Interviewer: The target is a bacterial polymerase beta nucleotidyltransferase domain-containing protein, with this sequence: MPKLEIQKEKIEKLCKKHNVKLLILHGSYAKGTATGKSDIDVGILFKDAPKVGYFKIIGDFGELFGDNFDPAFLNGTEPMINYQVALNGKVLYEDQKGDFNNYKIGSIAKYMDTKKFRELEKLYIKRAIGRN

The starting minibinder has this sequence: MLEKAIRKTREFIKEIEEGALNAEQKVERHEEIISLVEAVGGDPELGISGRQLLEHAKNLKPILRDKEQYQEMPPEWLIIVMEATLNLLEIAAQ

Modelled complex:
């Protein structure tokens, strides 16, 4: 399994610079199934979701993680994505001790609370594109 | 209050692991945990830990909203939820 050799101090500085609440490794690197060709899937949760400066944020973290960096902004994303990150993710940075625990439970709660709406949405998408 | 919340959360985890609870009893335990976490989180002396506990309690409520969906939840997920609850309580206790 390839290892991520990223200095904790550099992660902390960037996270503070960009008002990050949580930085979470997910996907194959978090599951231990990554190869040297795998994307480095990183979920980013902000204290306040950015309205501007998006490319600067991606650029800064891309310099840190390298060419395989694959960011996902977790603020306002689909509950299924947050749920999967919560169950399979490994925390790289927390602004406050306990933040990942809150994210984890909030993600599970939202996933369960919205399940019926997600199933209805899938049905409407299938009808809209004319497939079953 | 904090010690009681920790003890009750540990007991609930053990009961889930042993398969000792029926659906109604799981709901009752979950509701008890919500109440205890809210009571502890309401202590202004806990600062950030108190706010985290209050947020956590708000997240525990939707998990219970649909009892049929709650029953369908794998026991491993409920253990994850209650272990996170315990960890936040232990952080608050230092």
């Amino acid at each position: 399994m390839p290892k991520l050799e990223i200095q904790k101090e550099k992660i902390e500085k960037l996270c503070k610079k960009h008002n990050v609440k949580l930085l979470i490794l997910h996907g194959s690197y978090a599951k231990g199934t990554a190869t040297g060709k795998s994307d480095i899937d990183v979920g980013i949760l902000f204290k306040d979701a950015p309205k501007v400066g998006y490319f600067k944020i991606i650029g800064d973290f891309g310099e840190l993680f390298g060419d395989n960096f694959d960011p996902a902004f977790l603020n306002g994303t689909e509950p299924m994505i947050n749920y999967q990150v919560a169950l399979n993710g490994k925390v790289l940075y927390e602004d406050q001790k306990g933040d990942f625990n809150n994210y984890k439970i909030g993600s599970i709660a939202k996933y369960m609370d919205t399940k019926k709406f997600r199933e209805l949405e899938k049905l409407y998408i299938k009808r809209a594109i004319g497939r079953n | 209050m904090l010690e009681k919340a920790i003890r009750k959360t540990r007991e609930f985890i053990k009961e889930i692991e042993e398969g000792a609870l029926n659906a109604e009893q799981k709901v009752e335990r979950h509701e008890e945990i919500i109440s205890l976490v809210e009571a502890v989180g309401g202590d202004p002396e806990l600062g950030i830990s108190g706010r985290q506990l209050l947020e956590h309690a708000k997240n525990l409520k939707p998990i219970l909203r649909d009892k049929e969906q709650y029953q369908e939840m794998p026991p491993e997920w409920l253990i994850i939820v209650m272990e996170a609850t315990l960890n936040l309580l232990e952080i608050a206790a230092q």

Designer: Every structure and outcome here is a computed prediction, with nothing measured in a lab.

Interviewer: The first mutant changes binder Ala84 to Trp. The alanine, on helix 5, rests against target Asn101 and Ile105. Is this mutant expected to bind less well than the starting baseline?

Designer: Yes, weaker binding is predicted. The mutant has no reliable docked position, so its contacts are unknown. An indole is probably too bulky for a spot so close to the target's helix.

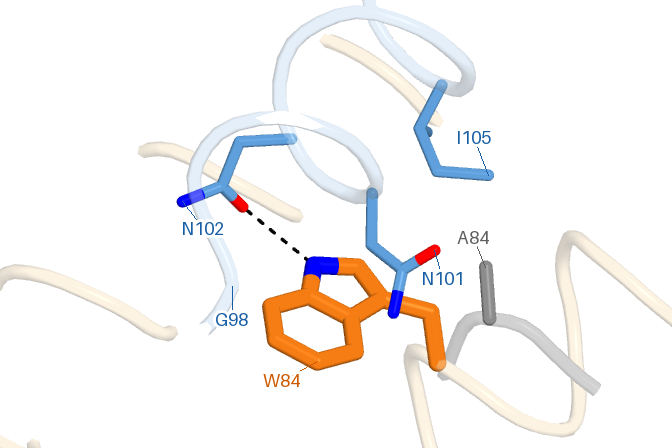
Ala84 to Trp, with the old side chain gray, the new one orange, and target Gly98, Asn101, Asn102 and Ile105 blue. In every panel, a dashed line is a polar contact in that particular model; the text goes by what most predictions agree on, which may be fewer bonds.

Interviewer: Binder Val81, a turn earlier, touches target Ile105 and Ile108. Briefly, what is the expected effect of Val81 to Met?

Designer: Essentially none is expected, so valine stays. Methionine meets the same isoleucines, although binder Pro62 loses touch with target Ala109. A flexible nonpolar chain seems an adequate substitute on this greasy patch.

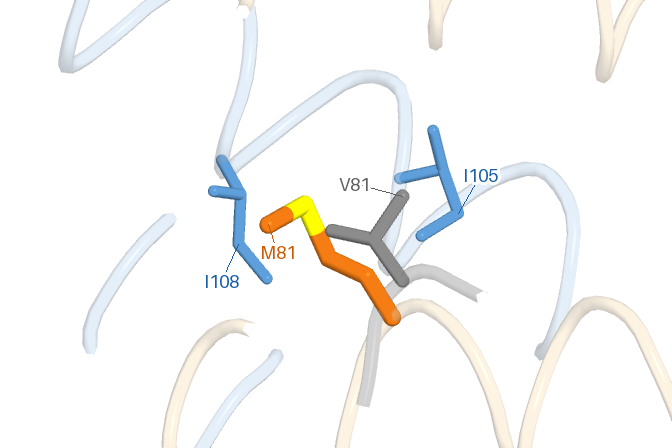
Val81 to Met, beside target Ile105 and Ile108.

Interviewer: Binder Leu88, also on helix 5, lies against target Gly98 and Asn101. Is Leu88 to His worth making?

Designer: Probably not; binding is predicted to fall. The binder's placement becomes uncertain, so I can only suggest that a rigid ring fits poorly where the target's loop meets its helix.

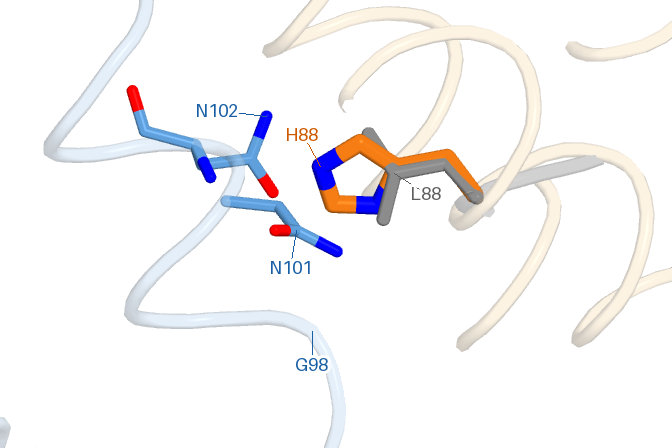
Leu88 to His, overlaid on the baseline pose near target Gly98, Asn101 and Asn102.

Interviewer: On helix 3, binder Ile63 contacts target Ala109 and Met112. How would you describe the impact of Ile63 to Trp?

Designer: Negative, by the prediction, and no dependable complex emerges. Tryptophan is hydrophobic too, but its broad ring may overfill the space that isoleucine occupies.

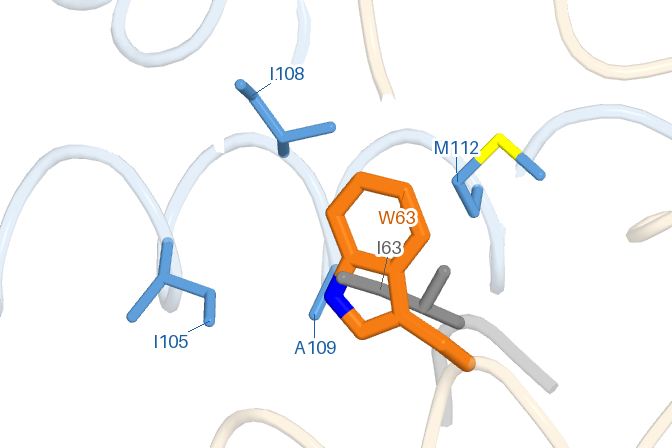
Ile63 to Trp, with target Ile105, Ile108, Ala109 and Met112.

Interviewer: Binder Ile91, late in helix 5, leans on target Lys97. Is the Ile91 to Trp mutant expected to bind less well than the baseline?

Designer: Yes, weaker binding is predicted, with the docking left unresolved. Isoleucine plausibly fits along the lysine's hydrocarbon stem in a way that a large ring cannot.

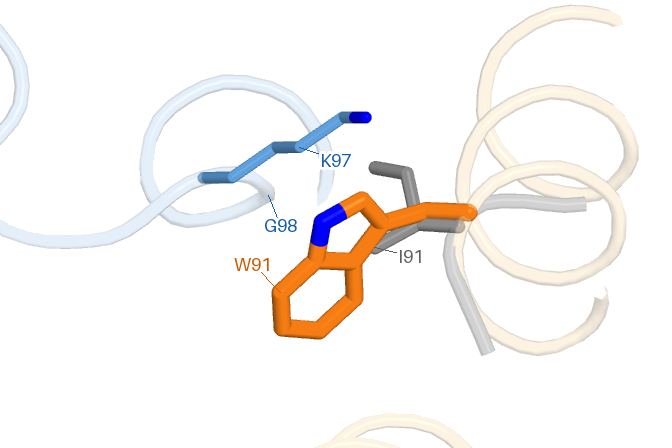
Ile91 to Trp, near target Lys97 and Gly98.

Interviewer: At that same contact with target Lys97, what is the expected effect of Ile91 to Val?

Designer: It is expected to diminish binding. There is no trustworthy arrangement to inspect, but valine is a carbon shorter and may lack the reach. With both larger and smaller residues faring worse, the fit looks specific.

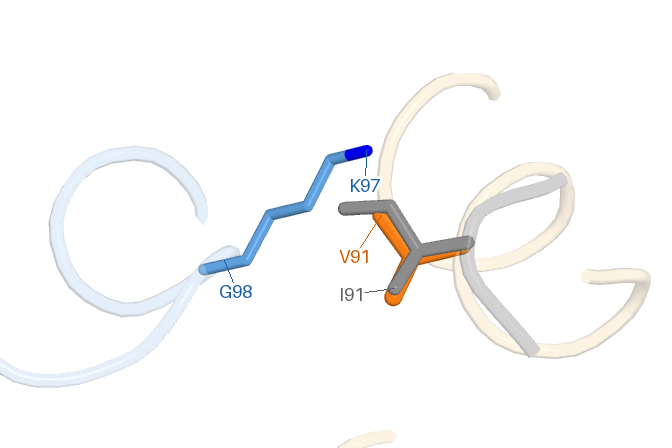
Ile91 to Val, near target Lys97 and Gly98.

Interviewer: Back to binder Val81, against target Ile105 and Ile108. Is Val81 to Gln worthwhile?

Designer: Probably not; a drop in binding is predicted, and the binder's position is unclear. Glutamine is about the size of the tolerated methionine, which points to its polar amide as the problem beside those isoleucines.

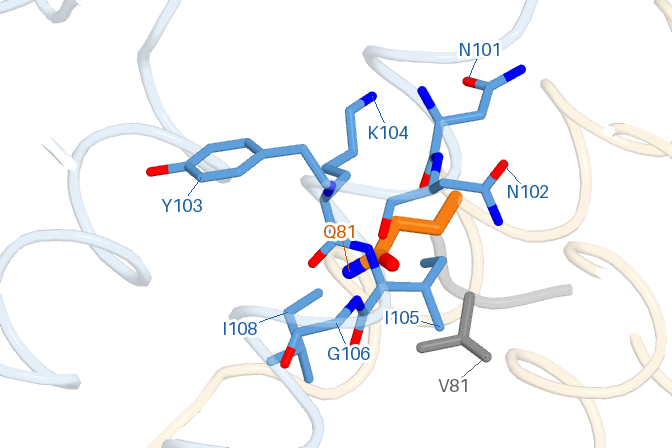
Val81 to Gln, overlaid on the baseline pose by target residues including Lys104, Ile105 and Ile108.

Interviewer: How would you rate Ala84 to Met, where the binder's alanine meets target Asn101 and Ile105?

Designer: The predicted impact is negative, with no convincing bound structure. Even a flexible nonpolar chain seems to need more room than this site offers.

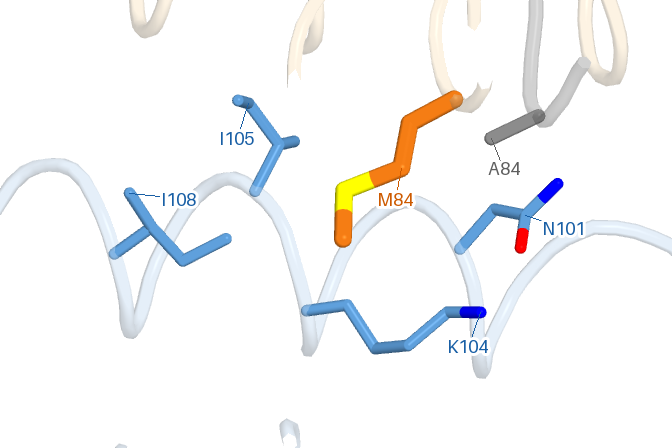
Ala84 to Met, with target Asn101, Lys104, Ile105 and Ile108.

Interviewer: Ala84 to Gln puts an amide by those same target residues. Is it predicted to bind less well than the baseline?

Designer: Yes, that is the prediction. Glutamine could in principle hydrogen-bond to target Asn101, but no reliable geometry supports that. Aromatic, aliphatic and polar replacements all lose to alanine, so size is the likely constraint. The starting design remains the baseline.

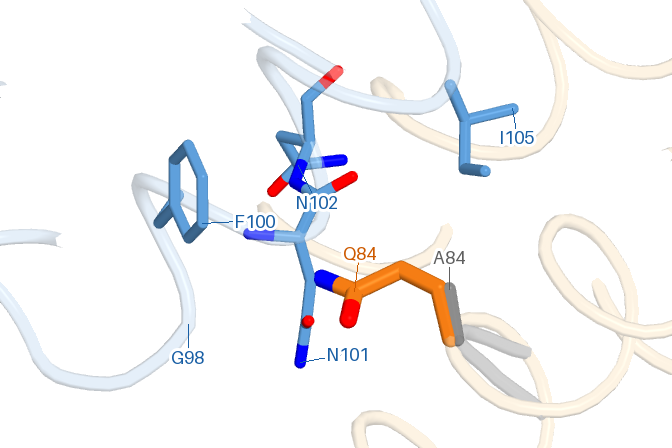
Ala84 to Gln, overlaid on the baseline pose by target residues including Asn101, Asn102 and Ile105.

Interviewer: Binder Leu88 sits against target Gly98 and Asn101. In short, what do you expect from Leu88 to Ser?

Designer: It is expected to enhance binding greatly, and this mutant becomes the baseline. Ser88 hydrogen-bonds to target Asn101. On helix 3, binder His56 gains contact with target Asn101 and Asn102, including a hydrogen bond to the latter, while binder Gln52 loses its backbone hydrogen bond to Asn102. A small hydroxyl probably suits this polar spot, and shedding bulk may let the neighbouring helix settle closer.

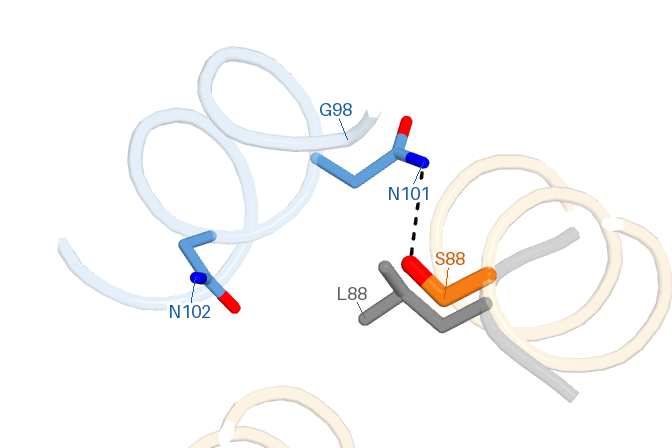
Leu88 to Ser, with target Gly98, Asn101 and Asn102.

Interviewer: On that baseline, is Val81 to Lys worth it? The binder's valine still touches target Ile105 and Ile108.

Designer: Probably not; binding is predicted to fall sharply, and the binder cannot be placed with confidence. Burying a charge against isoleucines is likely costly, in keeping with the glutamine result.

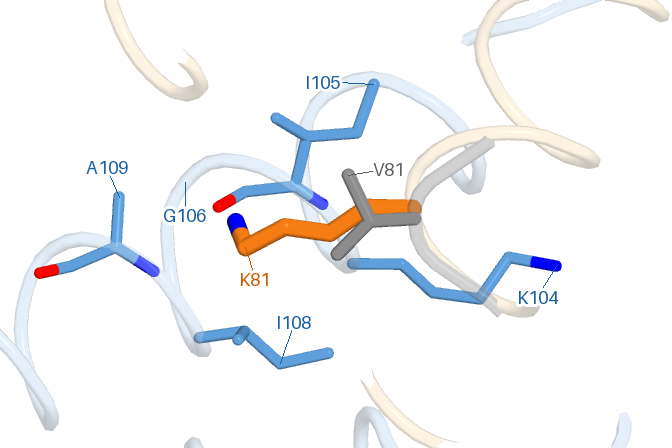
Val81 to Lys, overlaid on the baseline pose by target residues including Lys104, Ile105 and Ile108.

Interviewer: Binder Trp77, on helix 5, contacts target Tyr83, Leu87 and Tyr111. How would you describe the impact of Trp77 to Val?

Designer: Positive, according to the prediction, so it joins Ser88 in the baseline. Val77 keeps target Leu87, gives up the tyrosines and picks up Ile108. Binder Val81 no longer touches target Ile105, and binder Ala84 loses a backbone hydrogen bond to target Asn101. Those contacts alone don't explain the gain, though a compact side chain may seat the helix more comfortably.

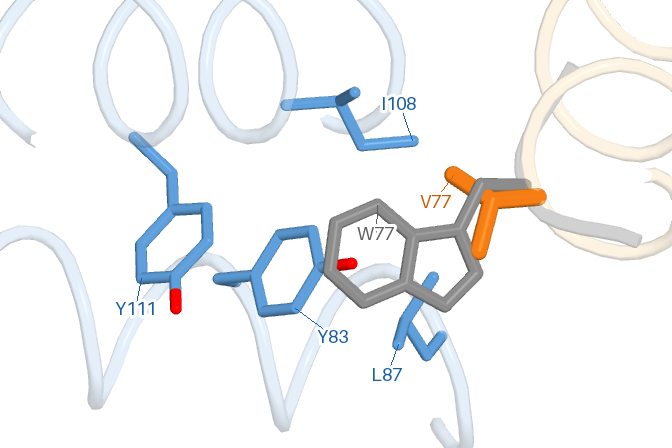
Trp77 to Val, among target Tyr83, Leu87, Ile108 and Tyr111.

Interviewer: Binder Asn59, on helix 3, lies over target Ile105 and Gly106. Is the Asn59 to Asp mutant expected to bind less well than the baseline?

Designer: No, comparable binding is predicted, and asparagine stays. Aspartate touches the same residues, although binder Glu55 stops packing against target Asn102. The similar shape seems to matter more here than the added charge.

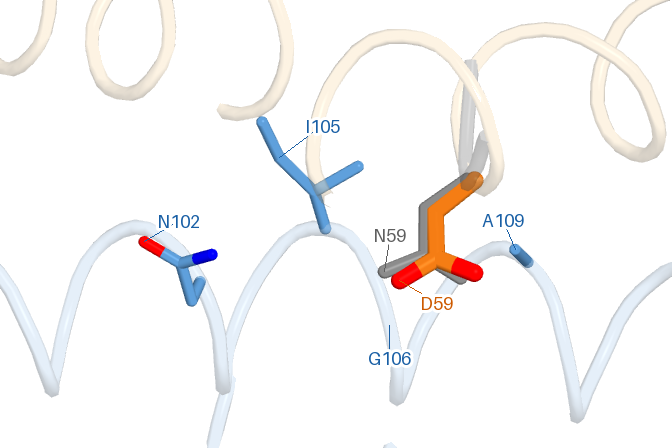
Asn59 to Asp, with target Asn102, Ile105, Gly106 and Ala109.

Interviewer: What is the expected effect of Ile91 to Thr, where the binder's isoleucine rests on target Lys97?

Designer: It is expected to diminish binding greatly. Threonine still touches Lys97, and binder Glu55 loses a hydrogen bond to target Asn102, modest changes for so large a drop. My inference is that a shorter, more polar side chain covers the lysine's stem poorly.

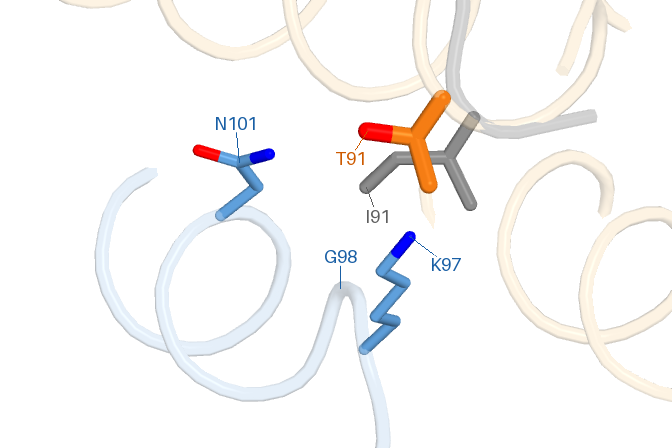
Ile91 to Thr, near target Lys97, Gly98 and Asn101.

Interviewer: Binder Arg65, on helix 3, forms a salt bridge with target Asp113. Is Arg65 to Lys worth making?

Designer: Not for binding; little change is expected, so arginine stays. Lysine preserves the bridge, suggesting that either positive group serves. The hydrogen bond from binder Glu55 to target Asn102 disappears here too, so its loss alone is unlikely to explain the threonine result.

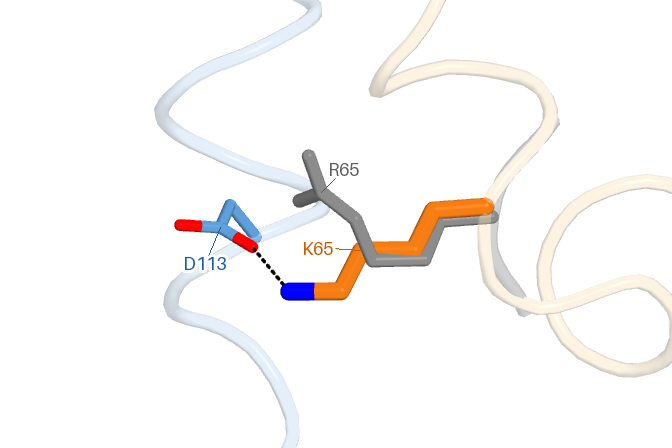
Arg65 to Lys, beside target Asp113.

Interviewer: Binder Gln69, on helix 4, touches target Met112 and Lys115 and hydrogen-bonds to the Met112 backbone. What is the impact of Gln69 to Tyr?

Designer: The predicted impact is negligible, and glutamine is kept. Tyrosine lies against target Lys115 and Lys116 but lets go of Met112, as do binder Ile63 and Met73. The ring's contact with the lysines may offset those losses.

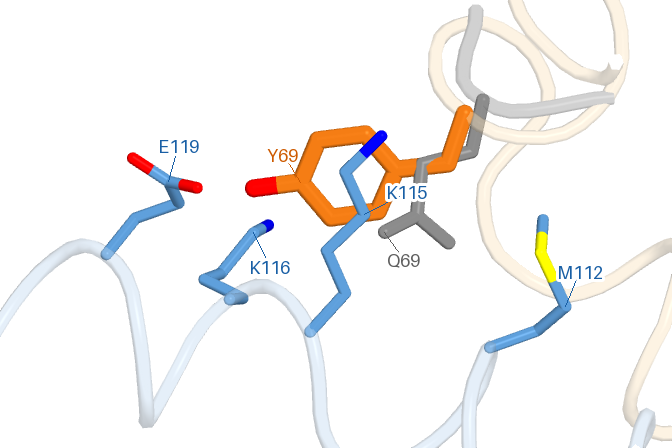
Gln69 to Tyr, with target Met112, Lys115, Lys116 and Glu119.

Interviewer: Which design comes out best overall?

Designer: The one carrying Leu88 to Ser and Trp77 to Val. It has a confidently modelled interface and is predicted to bind far better than the start. Its sequence is: MLEKAIRKTREFIKEIEEGALNAEQKVERHEEIISLVEAVGGDPELGISGRQLLEHAKNLKPILRDKEQYQEMPPEVLIIVMEATLNSLEIAAQ

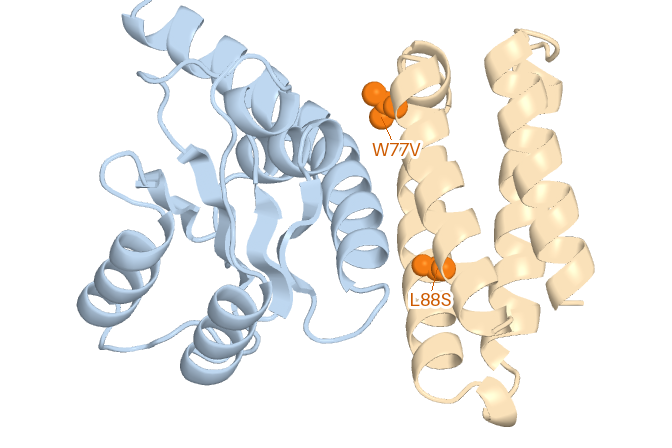
The final complex, with the target pale blue, the binder pale orange, and the changed side chains, Val77 and Ser88, as orange spheres.

Interviewer: What does this target want from a binder?

Designer: The predictions favor binder helices 3 and 5 lying along the target helix that carries Asn101 through Lys116, matching its chemistry as it changes. At the polar end, they favor a small hydrogen-bonding residue at binder position 88. Ser88 and Asn87 bond to target Asn101, while binder Glu55 and His56 bond to target Asn102. Nearby, binder position 84 does best as alanine, and position 91 as isoleucine against target Lys97.

In the middle, they favor moderately sized nonpolar side chains: binder Val77 against target Leu87 and Ile108, valine or methionine at 81 against Ile108, and binder Ile63 against target Ala109 and Met112. At the charged end, binder Arg65 and Asp66 pair with target Asp113 and Lys116, although no mutant tests removing those charges. There is some latitude, since the binder tolerates aspartate at 59, lysine at 65 and tyrosine at 69.

The predictions argue against tryptophan at binder positions 63 and 77, a polar or charged group at 81, added bulk at 84, leucine or histidine at 88, and tryptophan, valine or threonine in place of Ile91.